The target is an XRE family transcriptional regulator from Bacillota, possibly a single domain of it.

Target sequence: MILTEEIENSLKNEAEIDDLLKQIHDMDFSEYIHHLFEKYHLKEADIIRKSGLERTYAYKIIRGEKGKNAKDKIYRLALAMNLTQKETNHLLSLNNAGDLYPHNARDLILLNGLLKKQTVEEVNIELYNHDLEPLKD

Starting nanobody, numbered sequentially along the chain: QVQLVESGGGLVQAGGSLRLSCTASGRTFSIQSMAWFRQAPGKEREFLATVRLKDDKTYYMDSVKGRFTISRDKGKNTVYLQMDSLKPEDTAVYYCTASAEEPIPTFYWGQGTQVTVSS

All structures and effects described here come from computational prediction and assessment of the binding interface, not from measurement.

The first variant carries S33N/R52K, and predicted affinity falls. In CDR1, N33 keeps the serine's hydrogen bond to target N129 and also reaches I125. In CDR2, K52 retains arginine's hydrogen bond to the target Y128 backbone and its salt bridge to D131, but binder K54 loses its own bridge to D131. With so much preserved, the cause is unclear, and the starting design remains the current lead.

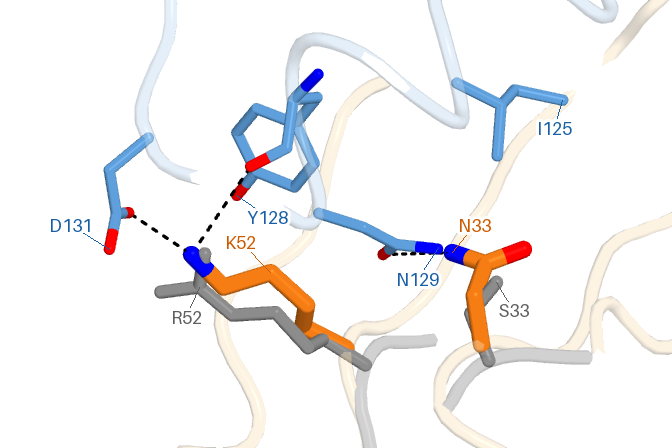
S33N/R52K near target I125, Y128, N129 and D131, with old side chains in gray, new ones in orange and target residues in blue. Dashes in these pictures mark polar contacts in a single prediction; the text counts only contacts that most of the models share.

With S99Y/E101H in CDR3, predicted affinity falls. S99 had hydrogen-bonded to target E126, while E101 only grazed H130. The variant cannot be placed reliably on the target, so its contacts are unknown. Tyrosine may be too bulky at 99, but the edits cannot be separated, and neither is kept.

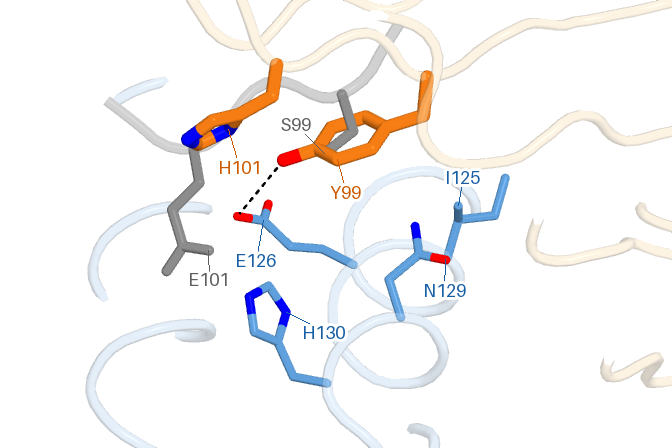
S99Y/E101H with target I125, E126, N129 and H130.

Predicted affinity rises with S99L/T106D, also in CDR3. L99 trades the hydrogen bond to target E126 for packing against E126 and N129. D106 turns threonine's hydrogen bond to target K116 into a salt bridge. Binder F107 also reaches target Q118, while K54 loses its bridge to D131. Either the added nonpolar surface or the charge pairing could account for the gain. This variant becomes the current lead.

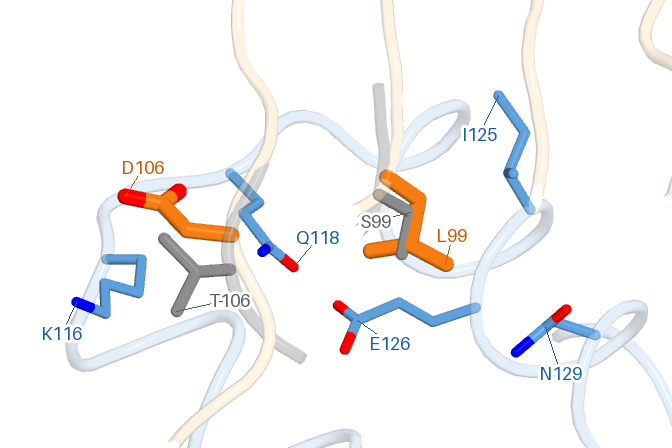
S99L/T106D with target K116, Q118, I125, E126 and N129.

S33A/Y59L raises predicted affinity. A33 gives up the hydrogen bond to target N129 and only brushes that residue and I125. In CDR2, L59 lies against target Y128 as the tyrosine did, and binder K54 regains its bridge to D131. A hydrogen bond from position 33 thus appears dispensable, perhaps because it scarcely repays the cost of stripping water from a hydroxyl. Both edits join the current lead.

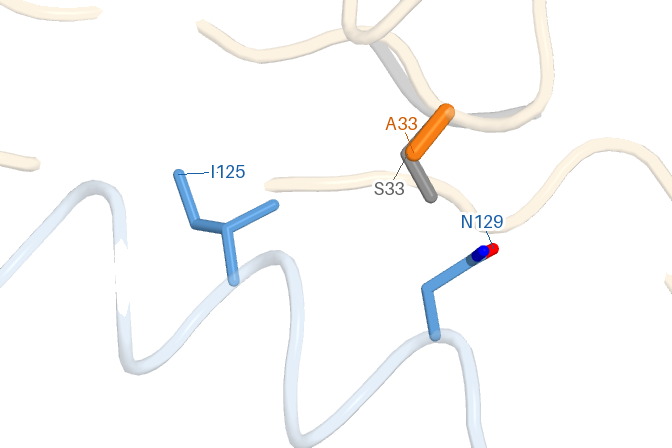
S33A beside target I125 and N129.

On making the single CDR3 edit I104L, predicted affinity rises. Both isomers rest against target K116, so the contacts do not explain the difference. Leucine branches farther from the backbone and may fit better along the lysine's hydrocarbon stem. L104 is carried forward.

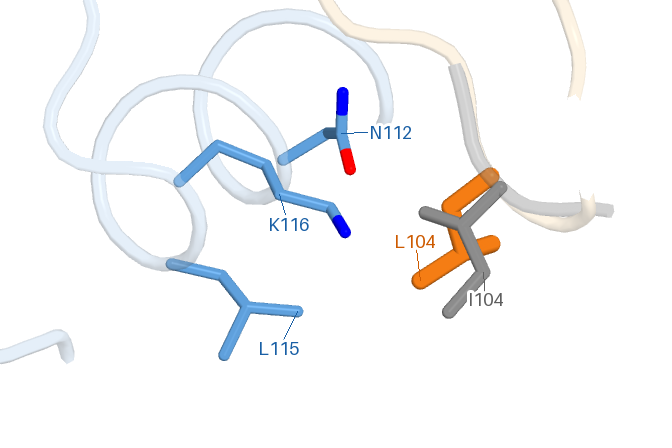
I104L with target N112, L115 and K116.

Predicted affinity falls sharply for F107R in CDR3. The phenylalanine ring covered target Q118, E122 and I125, whereas arginine leaves these for a salt bridge with E126. Framework F37 also shifts from target E121 to E122, and binder Q32 loses a hydrogen bond to target N129. Despite the acidic surroundings, a charge pair seems a poor substitute for a ring covering the hydrophobic I125. The current lead keeps F107.

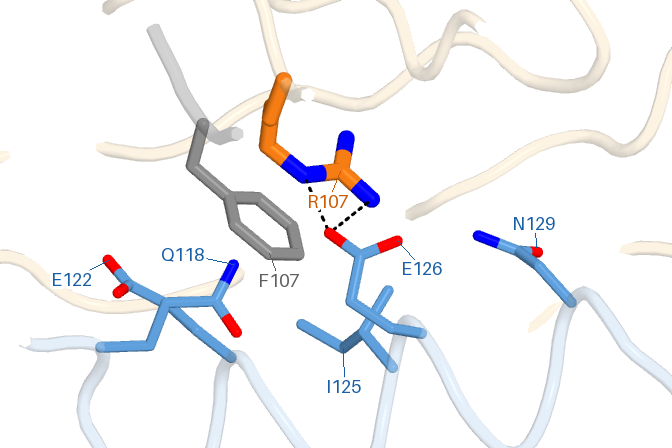
F107R with target Q118, E122, I125, E126 and N129.

L59Y/E101D leaves predicted affinity essentially unchanged. The restored tyrosine meets target Y128 much as leucine does, and neither acid at CDR3 position 101 makes a lasting contact. Binder K57 gains a salt bridge to target D131 with no evident benefit, and the edits are not retained.

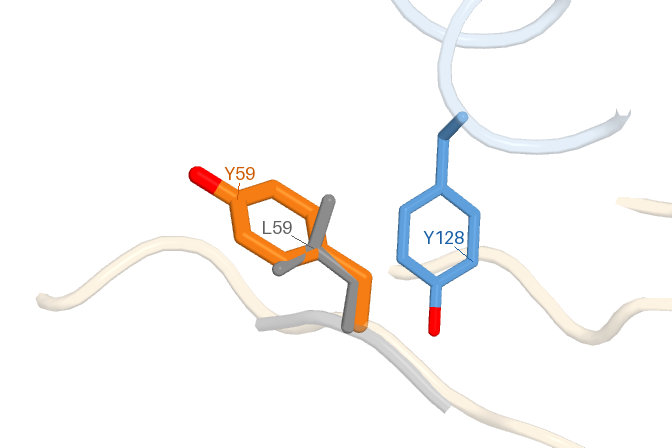
L59Y beside target Y128.

For the CDR2 pair K54S/L59Y, predicted affinity holds about level. Y59 again lies against target Y128. S54 loses the lysine's salt bridge to target D131, but binder K57 forms one, which may compensate. Binder Q32 also loses its hydrogen bond to target N129 without apparent net cost. The current lead stands.

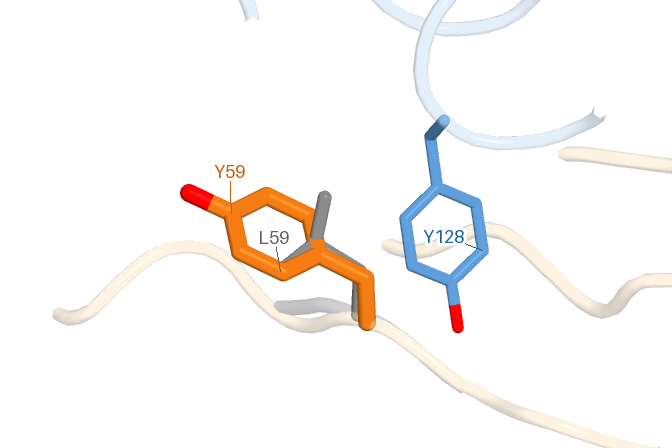
L59Y with the target's Y128.

L59Y/A100V makes no appreciable difference to predicted affinity. Neither alanine nor valine at CDR3 position 100 engages the target consistently, so the added bulk probably has nothing to cover. Y59 keeps the contact with target Y128, while the binder gains the K57 bridge and loses the Q32 hydrogen bond. Neither edit is adopted.

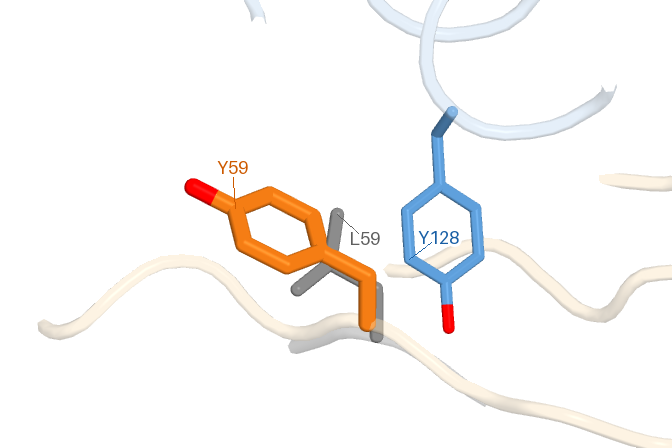
L59Y next to target Y128.

Predicted affinity stays about the same with D56G. This CDR2 position has no persistent target contact before or after the edit, which likely explains why removing the charged side chain matters so little. The current lead retains D56.

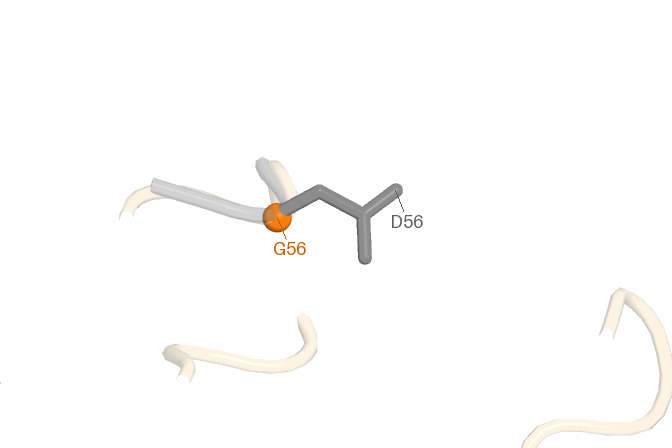
D56G, with no target residue near enough to be drawn.

Q32T/D106W lowers predicted affinity. In CDR1, T32 preserves the hydrogen bond to target N129. W106 still touches target K116 but cannot offer it a negative charge. Nearby, binder L104 leaves K116 and the P105 backbone loses its hydrogen bond to target N112. Binder E101 gains hydrogen bonds to target N129 and H130 but approaches the like-charged E126. The large indole may displace CDR3, although a contribution from Q32T cannot be excluded. Both edits are dropped.

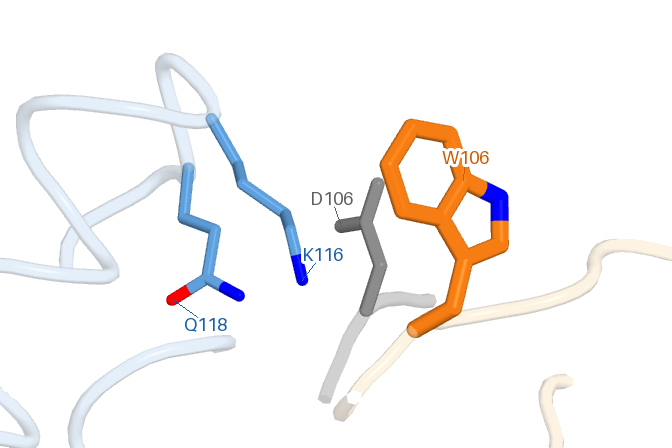
D106W with target K116 and Q118.

With K57R in CDR2, predicted affinity hardly moves. Lysine lay against target Y128, whereas arginine only skims Y128 and D131, and binder R52 adds contact with Y128. The exchange keeps the positive charge and seems merely to redistribute contacts. The current lead is unchanged.

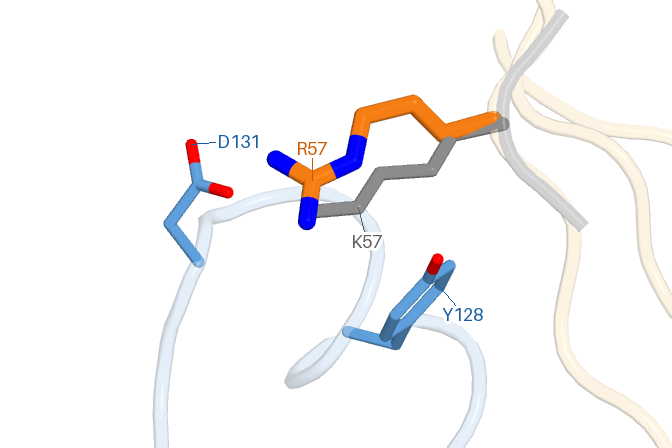
K57R with target Y128 and D131.

L59Y on its own has no clear effect on predicted affinity and is not kept. Both side chains sit against target Y128, and the bridge from binder K57 to target D131 appears once more. Leucine and tyrosine look interchangeable here, which suggests that the earlier gain from S33A/Y59L came mainly from S33A.

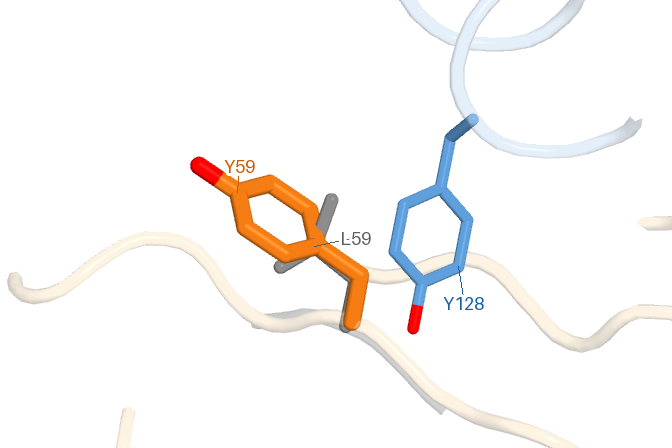
L59Y alongside target Y128.

Under A33W/P105G, predicted affinity falls steeply. In the current lead, A33 lightly touches target N129, and the backbone of P105 in CDR3 hydrogen-bonds to target N112. The variant yields no dependable binding arrangement. Tryptophan may overfill the space at 33, glycine may loosen a loop that proline held in shape, or both. Neither edit is carried forward.

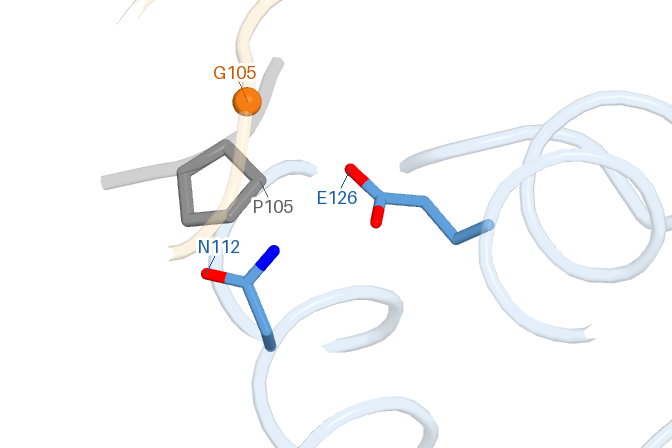
P105G with target N112 and E126.

Predicted affinity falls with Q32L/L59R. L32 cannot reproduce glutamine's hydrogen bond to target N129 and makes only glancing contact, while R59 remains against target Y128. Because other variants lose that hydrogen bond harmlessly, its loss is an incomplete explanation. A nonpolar residue at 32 or a charge at 59 may be unfavorable, and the pair is set aside.

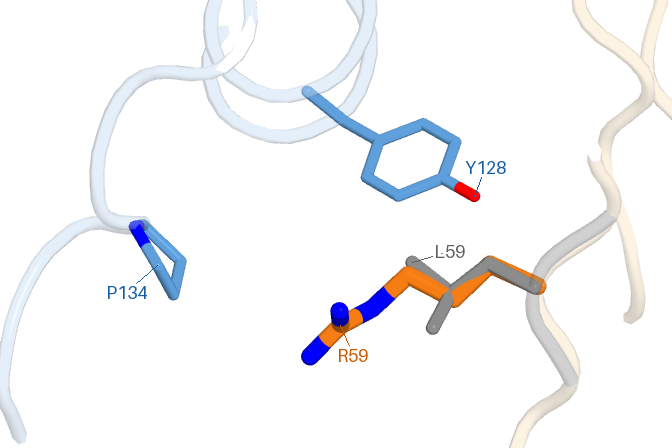
L59R with target Y128 and P134.

R52L/L104H brings a large fall in predicted affinity. R52 had linked three target residues, hydrogen-bonding to the Y128 backbone, lying against N129 and pairing with D131, while L104 rested on target K116. The new contacts are unknown because the variant's placement is uncertain. Leucine cannot make arginine's polar interactions, and histidine may suit the lysine stem poorly, but their shares are unresolved. The current lead keeps R52 and L104.

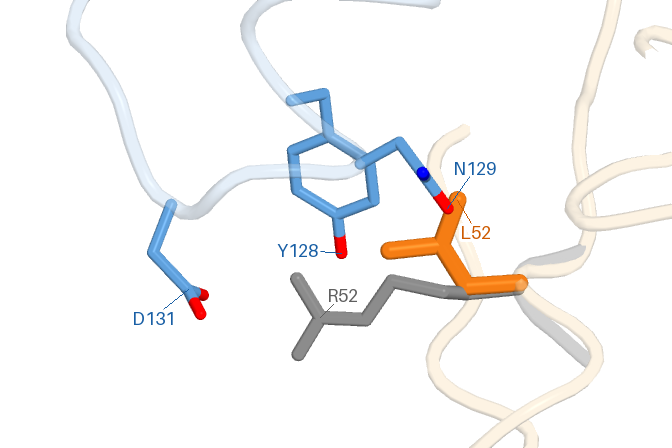
R52L, with the variant superimposed on the earlier design's pose, near target Y128, N129 and D131.

After A35M in CDR1, predicted affinity remains roughly where it was. Methionine makes fuller contact with target I125 than alanine did, and binder K57 bridges to D131. However, framework W109 loses its hydrogen bond and packing with target E122, and binder R52 loses its hydrogen bond to the Y128 backbone. Gains and losses may cancel, and the edit is not kept.

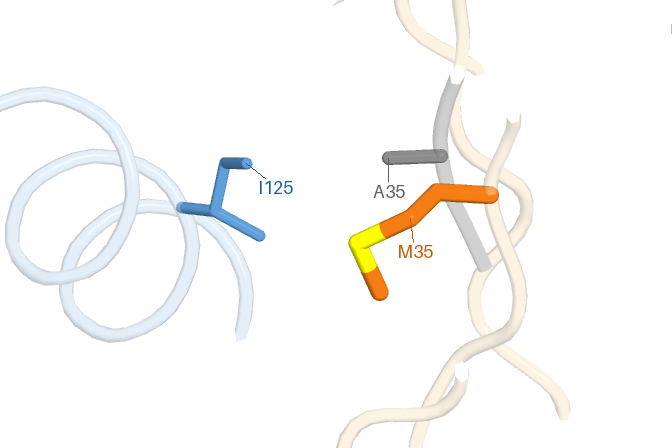
A35M beside target I125.

The best design overall is the current lead, S33A/Y59L/S99L/I104L/T106D. Its interface is modelled with confidence, and its predicted affinity is far above that of the starting nanobody.

Final sequence: QVQLVESGGGLVQAGGSLRLSCTASGRTFSIQAMAWFRQAPGKEREFLATVRLKDDKTLYMDSVKGRFTISRDKGKNTVYLQMDSLKPEDTAVYYCTALAEEPLPDFYWGQGTQVTVSS

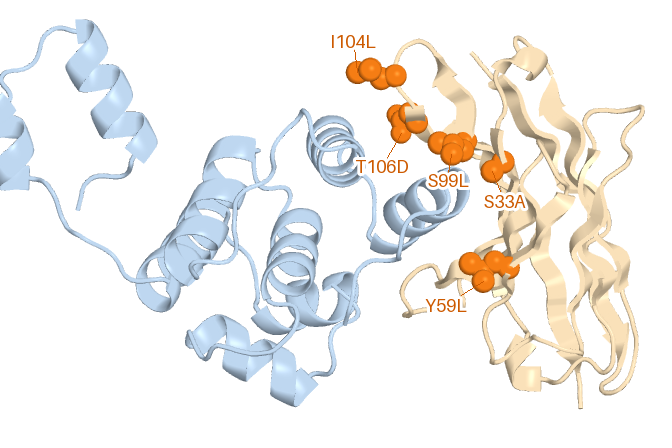
The final complex, with the target in pale blue, the binder in pale orange and side chains that differ from the start as orange spheres.

Against this target, the predictions favor aromatic and aliphatic coverage of the helical surface from E121 to N129. Binder F37, F47 and F107 converge on target I125, W109 engages E122, and L99 covers E126 and N129. The evidence is clearest for phenylalanine at 107. Binder position 33 appears to prefer a small nonpolar residue, while 59 accepts either leucine or tyrosine against target Y128.

Around this core, the favored design places leucine at 104 and aspartate at 106 beside target K116, although the D106 salt bridge does not persist in the final model. The P105 backbone hydrogen-bonds to target N112, and framework E44 pairs with target R49. Target D131 is met by positive side chains, with R52 present in every improved design and K54 or K57 providing a second partner. Binder positions 56, 100 and 101 show little response to the small changes tried in otherwise neutral variants.

The predictions argue most directly against exchanging the ring at 107 for a positive charge. With less certainty, since these edits came in pairs, they also disfavor large aromatics at 33, 99 and 106, replacing R52 or Q32, histidine at 104, glycine at 105 and arginine at 59.